# Mutating an antibody Fv against PhoB

An arginine on a target loop lies at the heart of this site, where the first and third heavy-chain CDRs of the starting antibody meet it. The target is the phosphate regulon response regulator PhoB, an OmpR-family protein from an unclassified Bradyrhizobium.

Target sequence: MEVPKNQASKQLSDGDEQSNSARVACSRDHLEFLDVVMDVRTQRVSRSGRPIKMRPVEFRLLQYFLEHPQQVFSRAELLSSIWGQHLHVVSRTVDVHVGRLRKALNKNGQPNCIRTVHSRGYSLDAQD

The binder is an Fv with a heavy chain (HC) and a light chain (LC).

Starting sequences: VH: EVTLKESGPALVKPTQTLTLTCTFSGFSLSTSDVFVGWIRQPPGKALEWLANIDSNDYKEYNPSLKNRLTISKDTSKNQVVLTMTNMDPVDTATYYCARDEWKGLDVWGQGTMVTVSS VL: DIQMTQSPSSLSASVGDRVTITCLASNDIYYSLAWYQQKPGKAPKLLIYAADKLESGVPSRFSGSGSGTDYTLTISSLQPEDFATYYCQQIFSNIWTFGGGTKVEIK

Modelled complex:
């Protein structure tokens, strides 16, 4: 069984020569982008094979980014999607949790993959 | 071993300000990604969260008590301090501090009983 | 903030009984639920985190389940030391909200 390679977020195709497919298996419970891998069922995340501990909010934030790699989300979109209408939070809360998420992902000197898009928001993206 | 211990007055008069100190060991709020929070429990009643603070000085307060609460930390002393103004007999409770590393309040202090009475 | 509705508020059970306690959240909390046990005069003790993961040292008769807004703590065979008050807590938001508690009493 071949495992197609893809640079980002595409569903695995069963075709022989779909070199653009990146995913090992098509599952909402298994997400990956670059060297970041998340197993939603077990609530585990790793980077470059190393397990990363994460608070629930940062885990959900990363999951949302992994479901939409390279998409730019405004602070308002992240507030609505992650915290919902039942929390009394402000845009600064998003910045705090993105900062915590970056710190967890970059812990061992690994490249930042949560890009700040000035005046726009945040994206899970390769920054080189 | 991670420990936390609450200290402060056992008796407070109505309208006075309560100051409680949580002294902890076995972890740091200067270099670790943890919260220390305060929870109270009136006799025979449910747990009520008051406030928390993390290593980055990010703070949250119970919205119903926000105007009466201030939380701060002194990382050199491994302490978190809660101040609660305008105490009233309904604030009589056991006050706990607790640590949340990433999975919930995994370590609690033993609690300190604060009675608010004339 | 996210409201947590815990039920029942109390129950009576015998040693060996299966006990089920529920928590309903006012909004999706994405498995970010903890369960605590509290005995009289003692601080609460973490039992379950991330909805279904046992804290170290917790007996396997305790289990958690649920998703979205609906979560359950189960004690498969109640032991004498399990008579206590149990609390759920959402930890999804940094405004920590507890359920009202469930007192489990000996029948």

Every structure and binding effect here is computed, not measured. Numbering runs sequentially along each chain and follows no antibody scheme. Binder residues are marked HC or LC, and each variant is compared with the parent sequence, the best design up to that point.

## HC Trp102Glu

HC Trp102Glu is disfavored by the calculation. The tryptophan, in CDR-H3, rests against target Lys53, whereas the glutamate variant cannot be placed reliably. An acid beside a lysine looks attractive, but lysine also has a hydrocarbon stem, and covering it may matter more here.

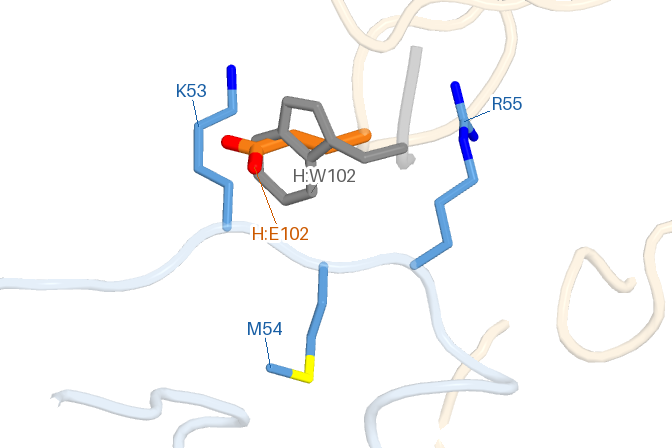
HC Trp102Glu is shown with the old side chain in gray, the new one in orange, and target Lys53, Met54 and Arg55 in blue. In every panel, a dashed line is a polar contact in that particular model; the text follows the consensus of the predictions, so the two can differ.

## HC Trp102Leu

The calculation is indifferent to HC Trp102Leu, so the parent sequence stays. Leucine keeps the contact with target Lys53 and also lies against Arg55. A smaller nonpolar side chain apparently does the job without an aromatic ring.

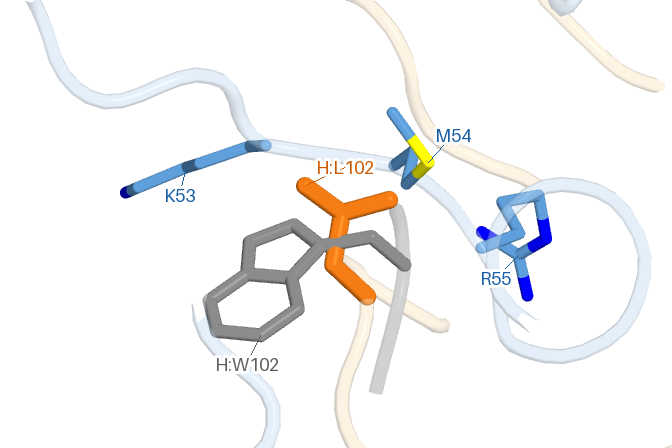
HC Trp102Leu appears beside target Lys53, Met54 and Arg55.

## HC Tyr58Arg

The calculation disfavors HC Tyr58Arg. This CDR-H2 tyrosine covers target Val96, and with arginine no dependable binding geometry emerges. A positive charge plausibly suits neither the nonpolar valine nor the target arginines around it.

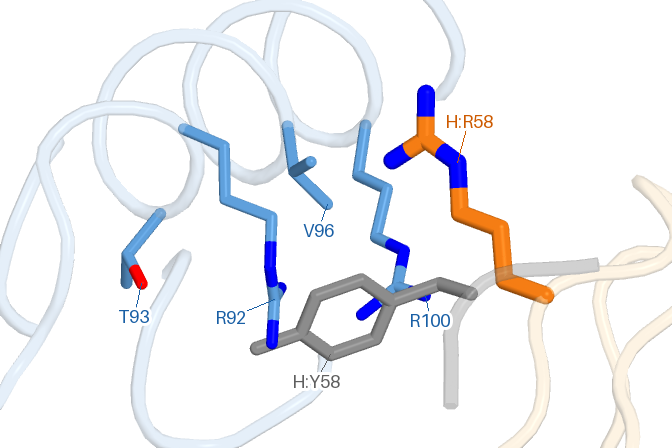
HC Tyr58Arg is drawn with target Arg92, Thr93, Val96 and Arg100.

## LC Tyr30Glu

LC Tyr30Glu, in CDR-L1, is strongly disfavored. The tyrosine lies against target Arg60, while the variant's placement is too uncertain to assign contacts. Aromatic rings pair well with arginine's flat guanidinium group, and an opposite charge seems a poor substitute for that surface.

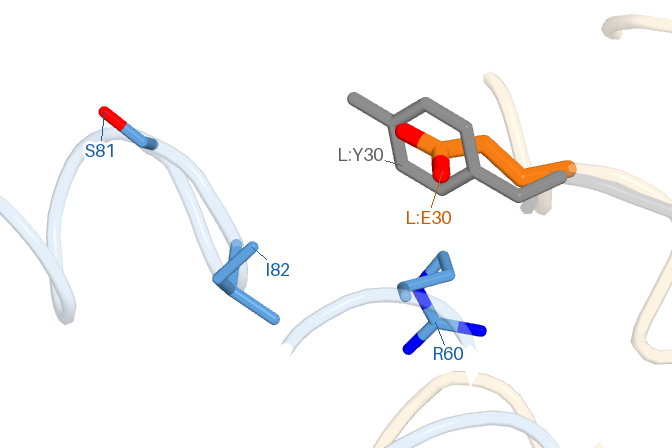
LC Tyr30Glu is shown near target Arg60, Ser81 and Ile82.

## HC Phe35Glu

HC Phe35Glu, in CDR-H1, is favored and enters the parent sequence. The phenylalanine leans on target Arg55, whereas the glutamate forms a salt bridge with target Arg100. Charge pairing probably explains the gain. Note that trading a ring for an acid has opposite outcomes here and at LC 30, although both positions face arginines.

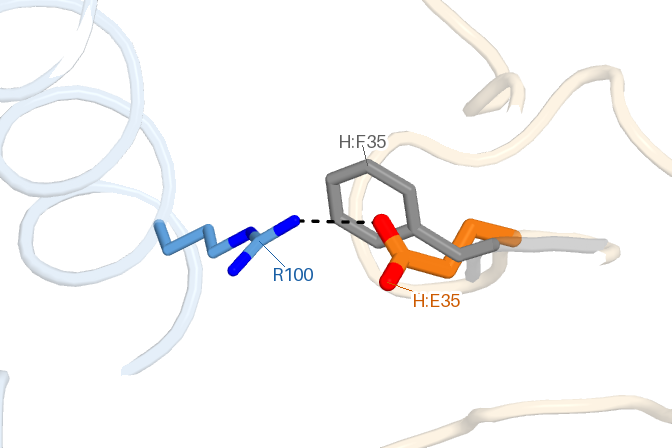
HC Phe35Glu is shown with target Arg100, the old binder overlaid on the new pose.

## LC Tyr30Phe

LC Tyr30Phe is neutral in the calculation and is not kept. Phenylalanine preserves the packing against target Arg60 and reaches Ile82, suggesting that the hydroxyl is dispensable. Elsewhere, HC Asn56 gains a hydrogen bond to target Lys103, and LC Asn27 and LC Phe92 meet target Leu87, without net benefit.

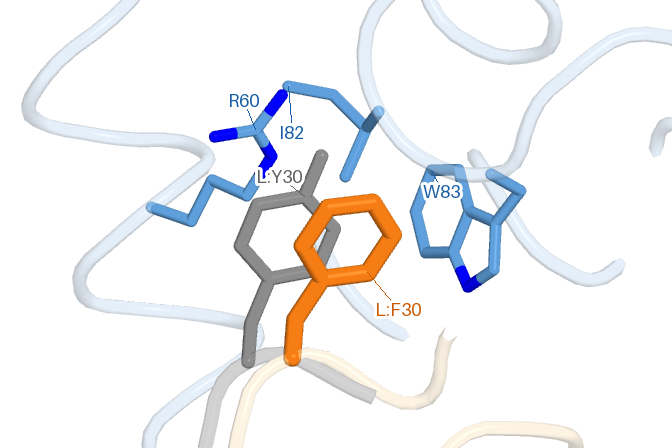
LC Tyr30Phe appears with target Arg60, Ile82 and Trp83.

## HC Asp54Glu

Lengthening a CDR-H2 acid through HC Asp54Glu is disfavored. In the current parent sequence, the aspartate only grazes target Arg100. Glutamate makes a salt bridge to it, and HC Glu35 gains one to target Arg55. These apparently better contacts do not explain the result.

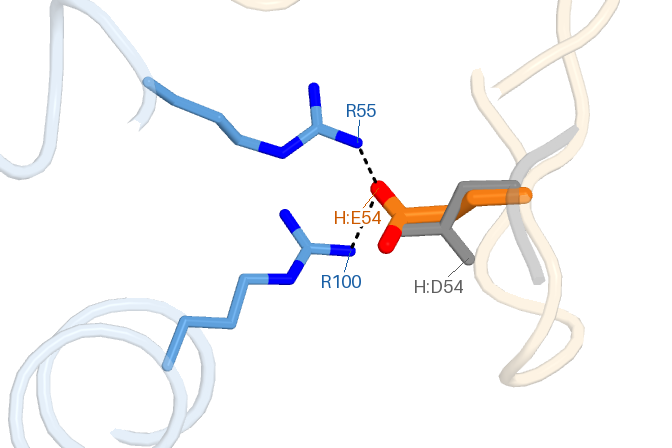
HC Asp54Glu is shown with target Arg55 and Arg100, the old binder overlaid on the new pose.

## HC Trp102Lys

The calculation strongly disfavors HC Trp102Lys. Tryptophan here covers target Lys53 and Arg55, and the lysine variant yields no trustworthy arrangement. The likely cost is lost packing, compounded by a positive charge placed among basic residues.

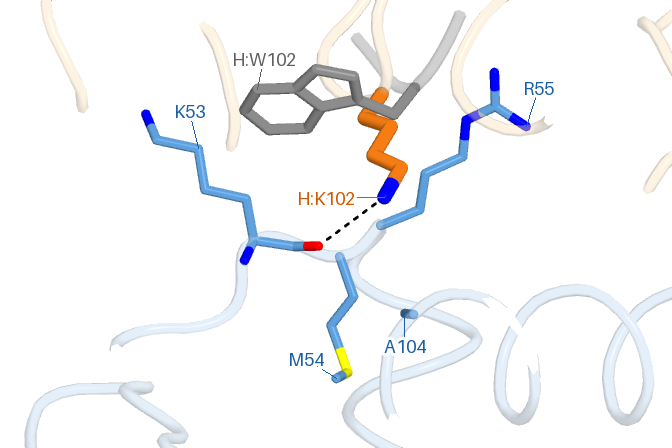
HC Trp102Lys is drawn with target Lys53, Met54, Arg55 and Ala104.

## HC Trp102Ile

HC Trp102Ile is neither favored nor disfavored, and tryptophan stays. Isoleucine rests on the same target residues, Lys53 and Arg55. Together with leucine, it suggests that nonpolar character counts for more than exact shape at this position.

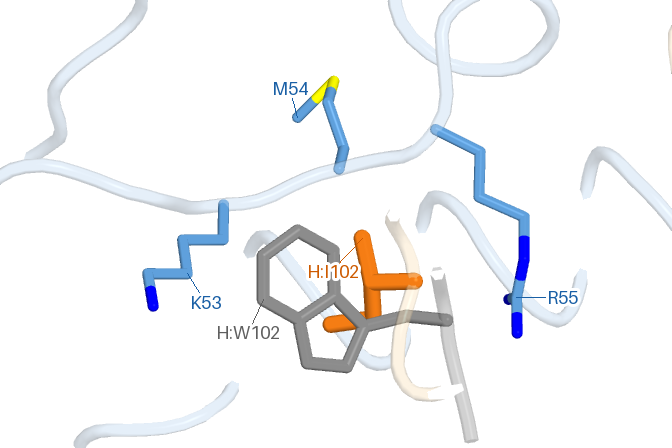
HC Trp102Ile appears beside target Lys53, Met54 and Arg55.

## LC Asn27Glu

LC Asn27Glu is heavily disfavored by the calculation. This CDR-L1 asparagine merely brushes target His86, and the glutamate variant cannot be positioned with confidence. So faint an original contact does not account for so large a penalty.

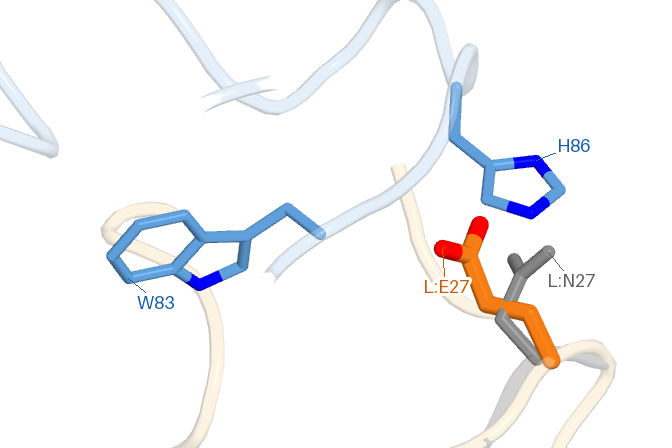
LC Asn27Glu is shown with target Trp83 and His86, the variant overlaid on the earlier design's pose.

## HC Tyr58Asn and LC Ile91Asp

Together, HC Tyr58Asn and LC Ile91Asp are favored, and both are carried forward. At HC 58, asparagine keeps the tyrosine's contact with target Val96 but gives up Arg92. In CDR-L3, the isoleucine has no persistent partner in the parent sequence, while aspartate just reaches target Arg55.

Elsewhere, HC Asp33 gains a salt bridge to target Arg55, and HC Ser55 and HC Asn56 gain hydrogen bonds to target Lys103. Extra negative charge near a basic surface may help, but neither mutation is tested alone, so neither can take the credit.

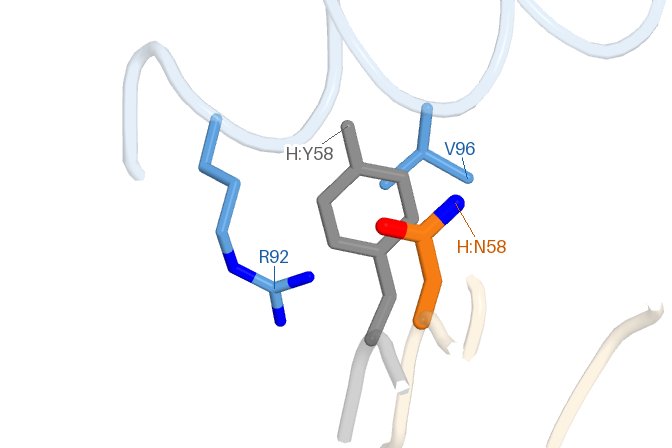
HC Tyr58Asn is drawn with target Arg92 and Val96.

## HC Trp102Glu in the updated parent sequence

On this background, HC Trp102Glu is again disfavored. Tryptophan's packing against target Lys53 and Met54 gives way to glancing contacts with Lys53 and Arg55. Target Arg55 also loses its salt bridge to HC Asp33 and a backbone hydrogen bond with HC Glu101, although LC Tyr31 gains contact with target Pro56. A nonpolar residue here may help support the neighboring polar network.

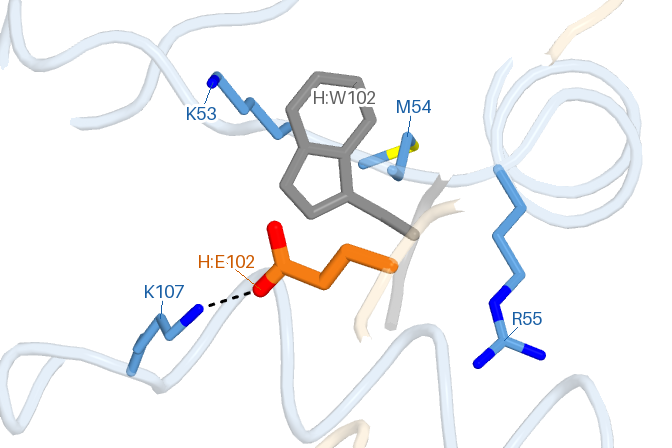
HC Trp102Glu appears with target Lys53, Met54, Arg55 and Lys107.

## LC Ser32Gly

The calculation favors LC Ser32Gly, which joins the parent sequence. The CDR-L1 serine skims target Pro56 and Val57, and glycine skims only Pro56.

The larger changes lie elsewhere. Target Arg55 gains a backbone hydrogen bond with HC Asp33 and a salt bridge with HC Glu35, and LC Tyr31 settles against target Gln43. Meanwhile, HC Ser55 and HC Asn56 release target Lys103, and HC Glu60 loses a salt bridge to target Arg92. Removing the side chain may let the Fv seat itself differently.

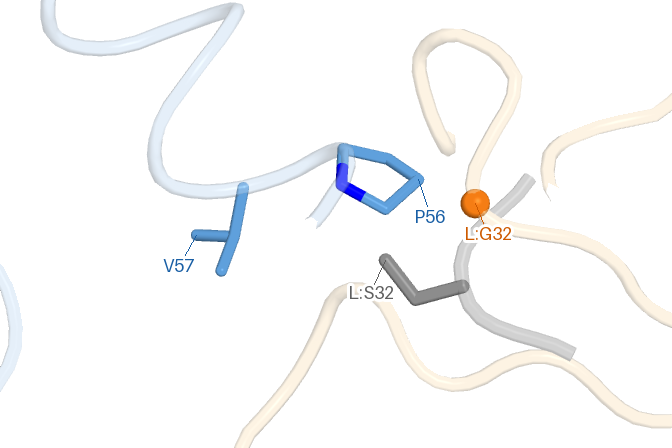
LC Ser32Gly is shown beside target Pro56 and Val57.

## LC Tyr31Leu

Next door, LC Tyr31Leu is strongly disfavored. Tyrosine lies against target Gln43, while the leucine variant has no reliably modelled fit. The flat ring, its hydroxyl or both may be needed, and this variant cannot separate them.

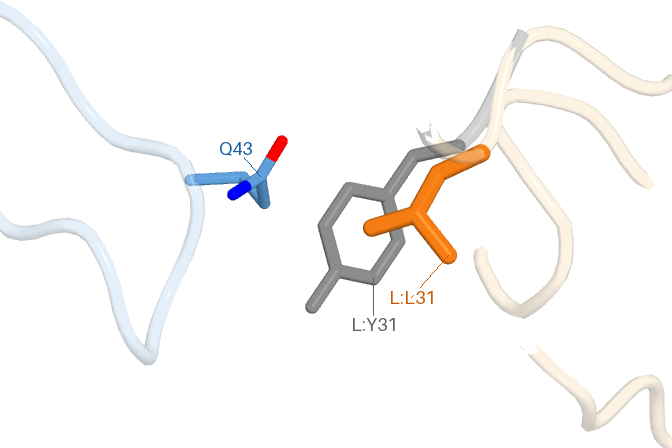
LC Tyr31Leu is drawn with target Gln43.

## LC Asn27His

LC Asn27His is favored by the calculation and is retained. Asparagine makes marginal contact with target Trp83, His86 and Leu87, and histidine only with His86. HC Asp33 also loses its packing against target Lys103, and HC Glu35 its salt bridge to target Arg55. The contacts leave this gain unexplained.

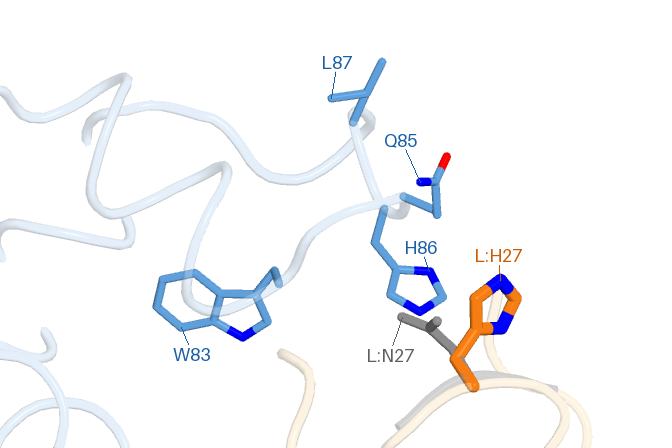
LC Asn27His appears with target Trp83, Gln85, His86 and Leu87.

## LC Tyr30Gly

Removing a ring through LC Tyr30Gly is disfavored. Glycine hardly reaches target Arg60, which the tyrosine covers. LC Asp28 gains a salt bridge to that arginine, and HC Asp33 pairs with target Arg55 and rests against Lys103, but these additions do not compensate. As with the glutamate and phenylalanine variants, the ring appears to be what matters.

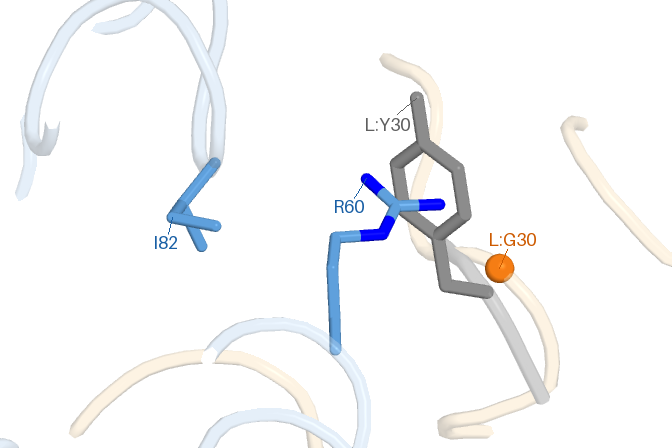
LC Tyr30Gly is shown near target Arg60 and Ile82.

## HC Ser32Tyr

The calculation sharply disfavors HC Ser32Tyr. This CDR-H1 serine hydrogen-bonds to target Lys103, whereas tyrosine presses against Lys103 and Ala104. HC Glu35 regains its salt bridge to target Arg55, and LC Lys53 no longer sits close to the like-charged target Arg44. The lost hydrogen bond or the added bulk presumably outweighs both changes.

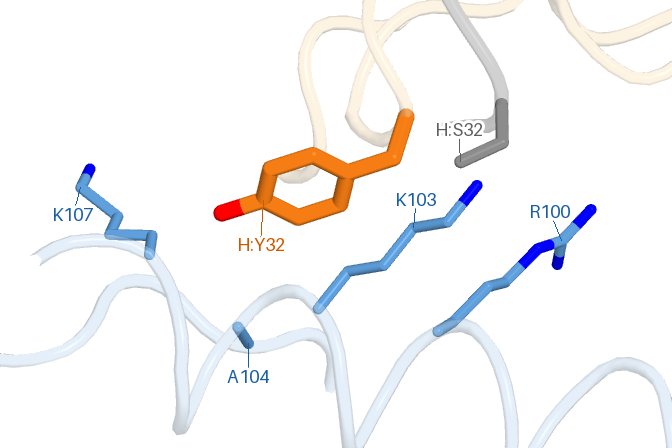
HC Ser32Tyr is drawn with target Arg100, Lys103, Ala104 and Lys107.

## What PhoB wants from a binder

The best design combines HC Phe35Glu and Tyr58Asn with LC Asn27His, Ser32Gly and Ile91Asp. The calculation strongly favors it over the start, and its interface is predicted with moderate confidence.

Final sequences: VH: EVTLKESGPALVKPTQTLTLTCTFSGFSLSTSDVEVGWIRQPPGKALEWLANIDSNDNKEYNPSLKNRLTISKDTSKNQVVLTMTNMDPVDTATYYCARDEWKGLDVWGQGTMVTVSS VL: DIQMTQSPSSLSASVGDRVTITCLASHDIYYGLAWYQQKPGKAPKLLIYAADKLESGVPSRFSGSGSGTDYTLTISSLQPEDFATYYCQQDFSNIWTFGGGTKVEIK

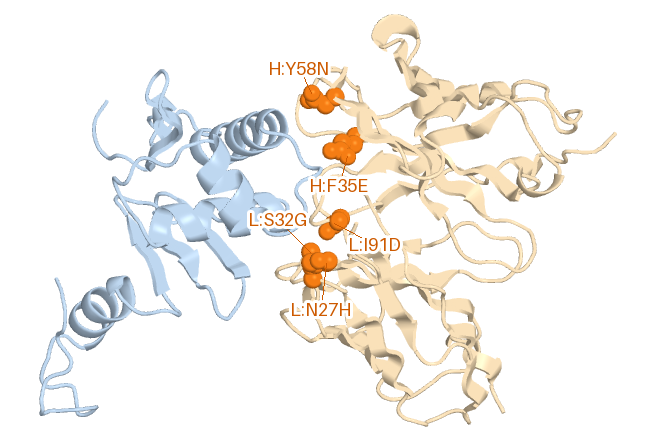
The final complex shows the target in pale blue and the binder in pale orange, with side chains that differ from the start as orange spheres.

The predictions favor well-placed acids at the basic center of the site. HC Glu35 and HC Asp54 pair with target Arg100, while HC Asp100 pairs with target Arg55, supported by backbone hydrogen bonds involving HC Asp33 and HC Glu101.

Around that center, they favor packing: a sizable nonpolar residue at HC 102 against target Lys53, an aromatic ring at LC 30 against target Arg60, and tyrosine at LC 31 against target Gln43. LC Phe92 fits among target Pro56, Val57, Arg60, Ile82 and Trp83, and LC Asn94 hydrogen-bonds to target Thr93 and His97, though neither position is varied. The calculation also prefers serine at HC 32, glycine at LC 32, histidine at LC 27, and HC Asn58 jointly with LC Asp91.

The predictions argue against glutamate or lysine at HC 102, arginine at HC 58, a longer acid at HC 54, a bulky ring at HC 32, glutamate at LC 27, and loss of the ring at LC 30 or LC 31. Even on this basic surface, a lysine or arginine is sometimes better met by a packing partner than by an opposite charge.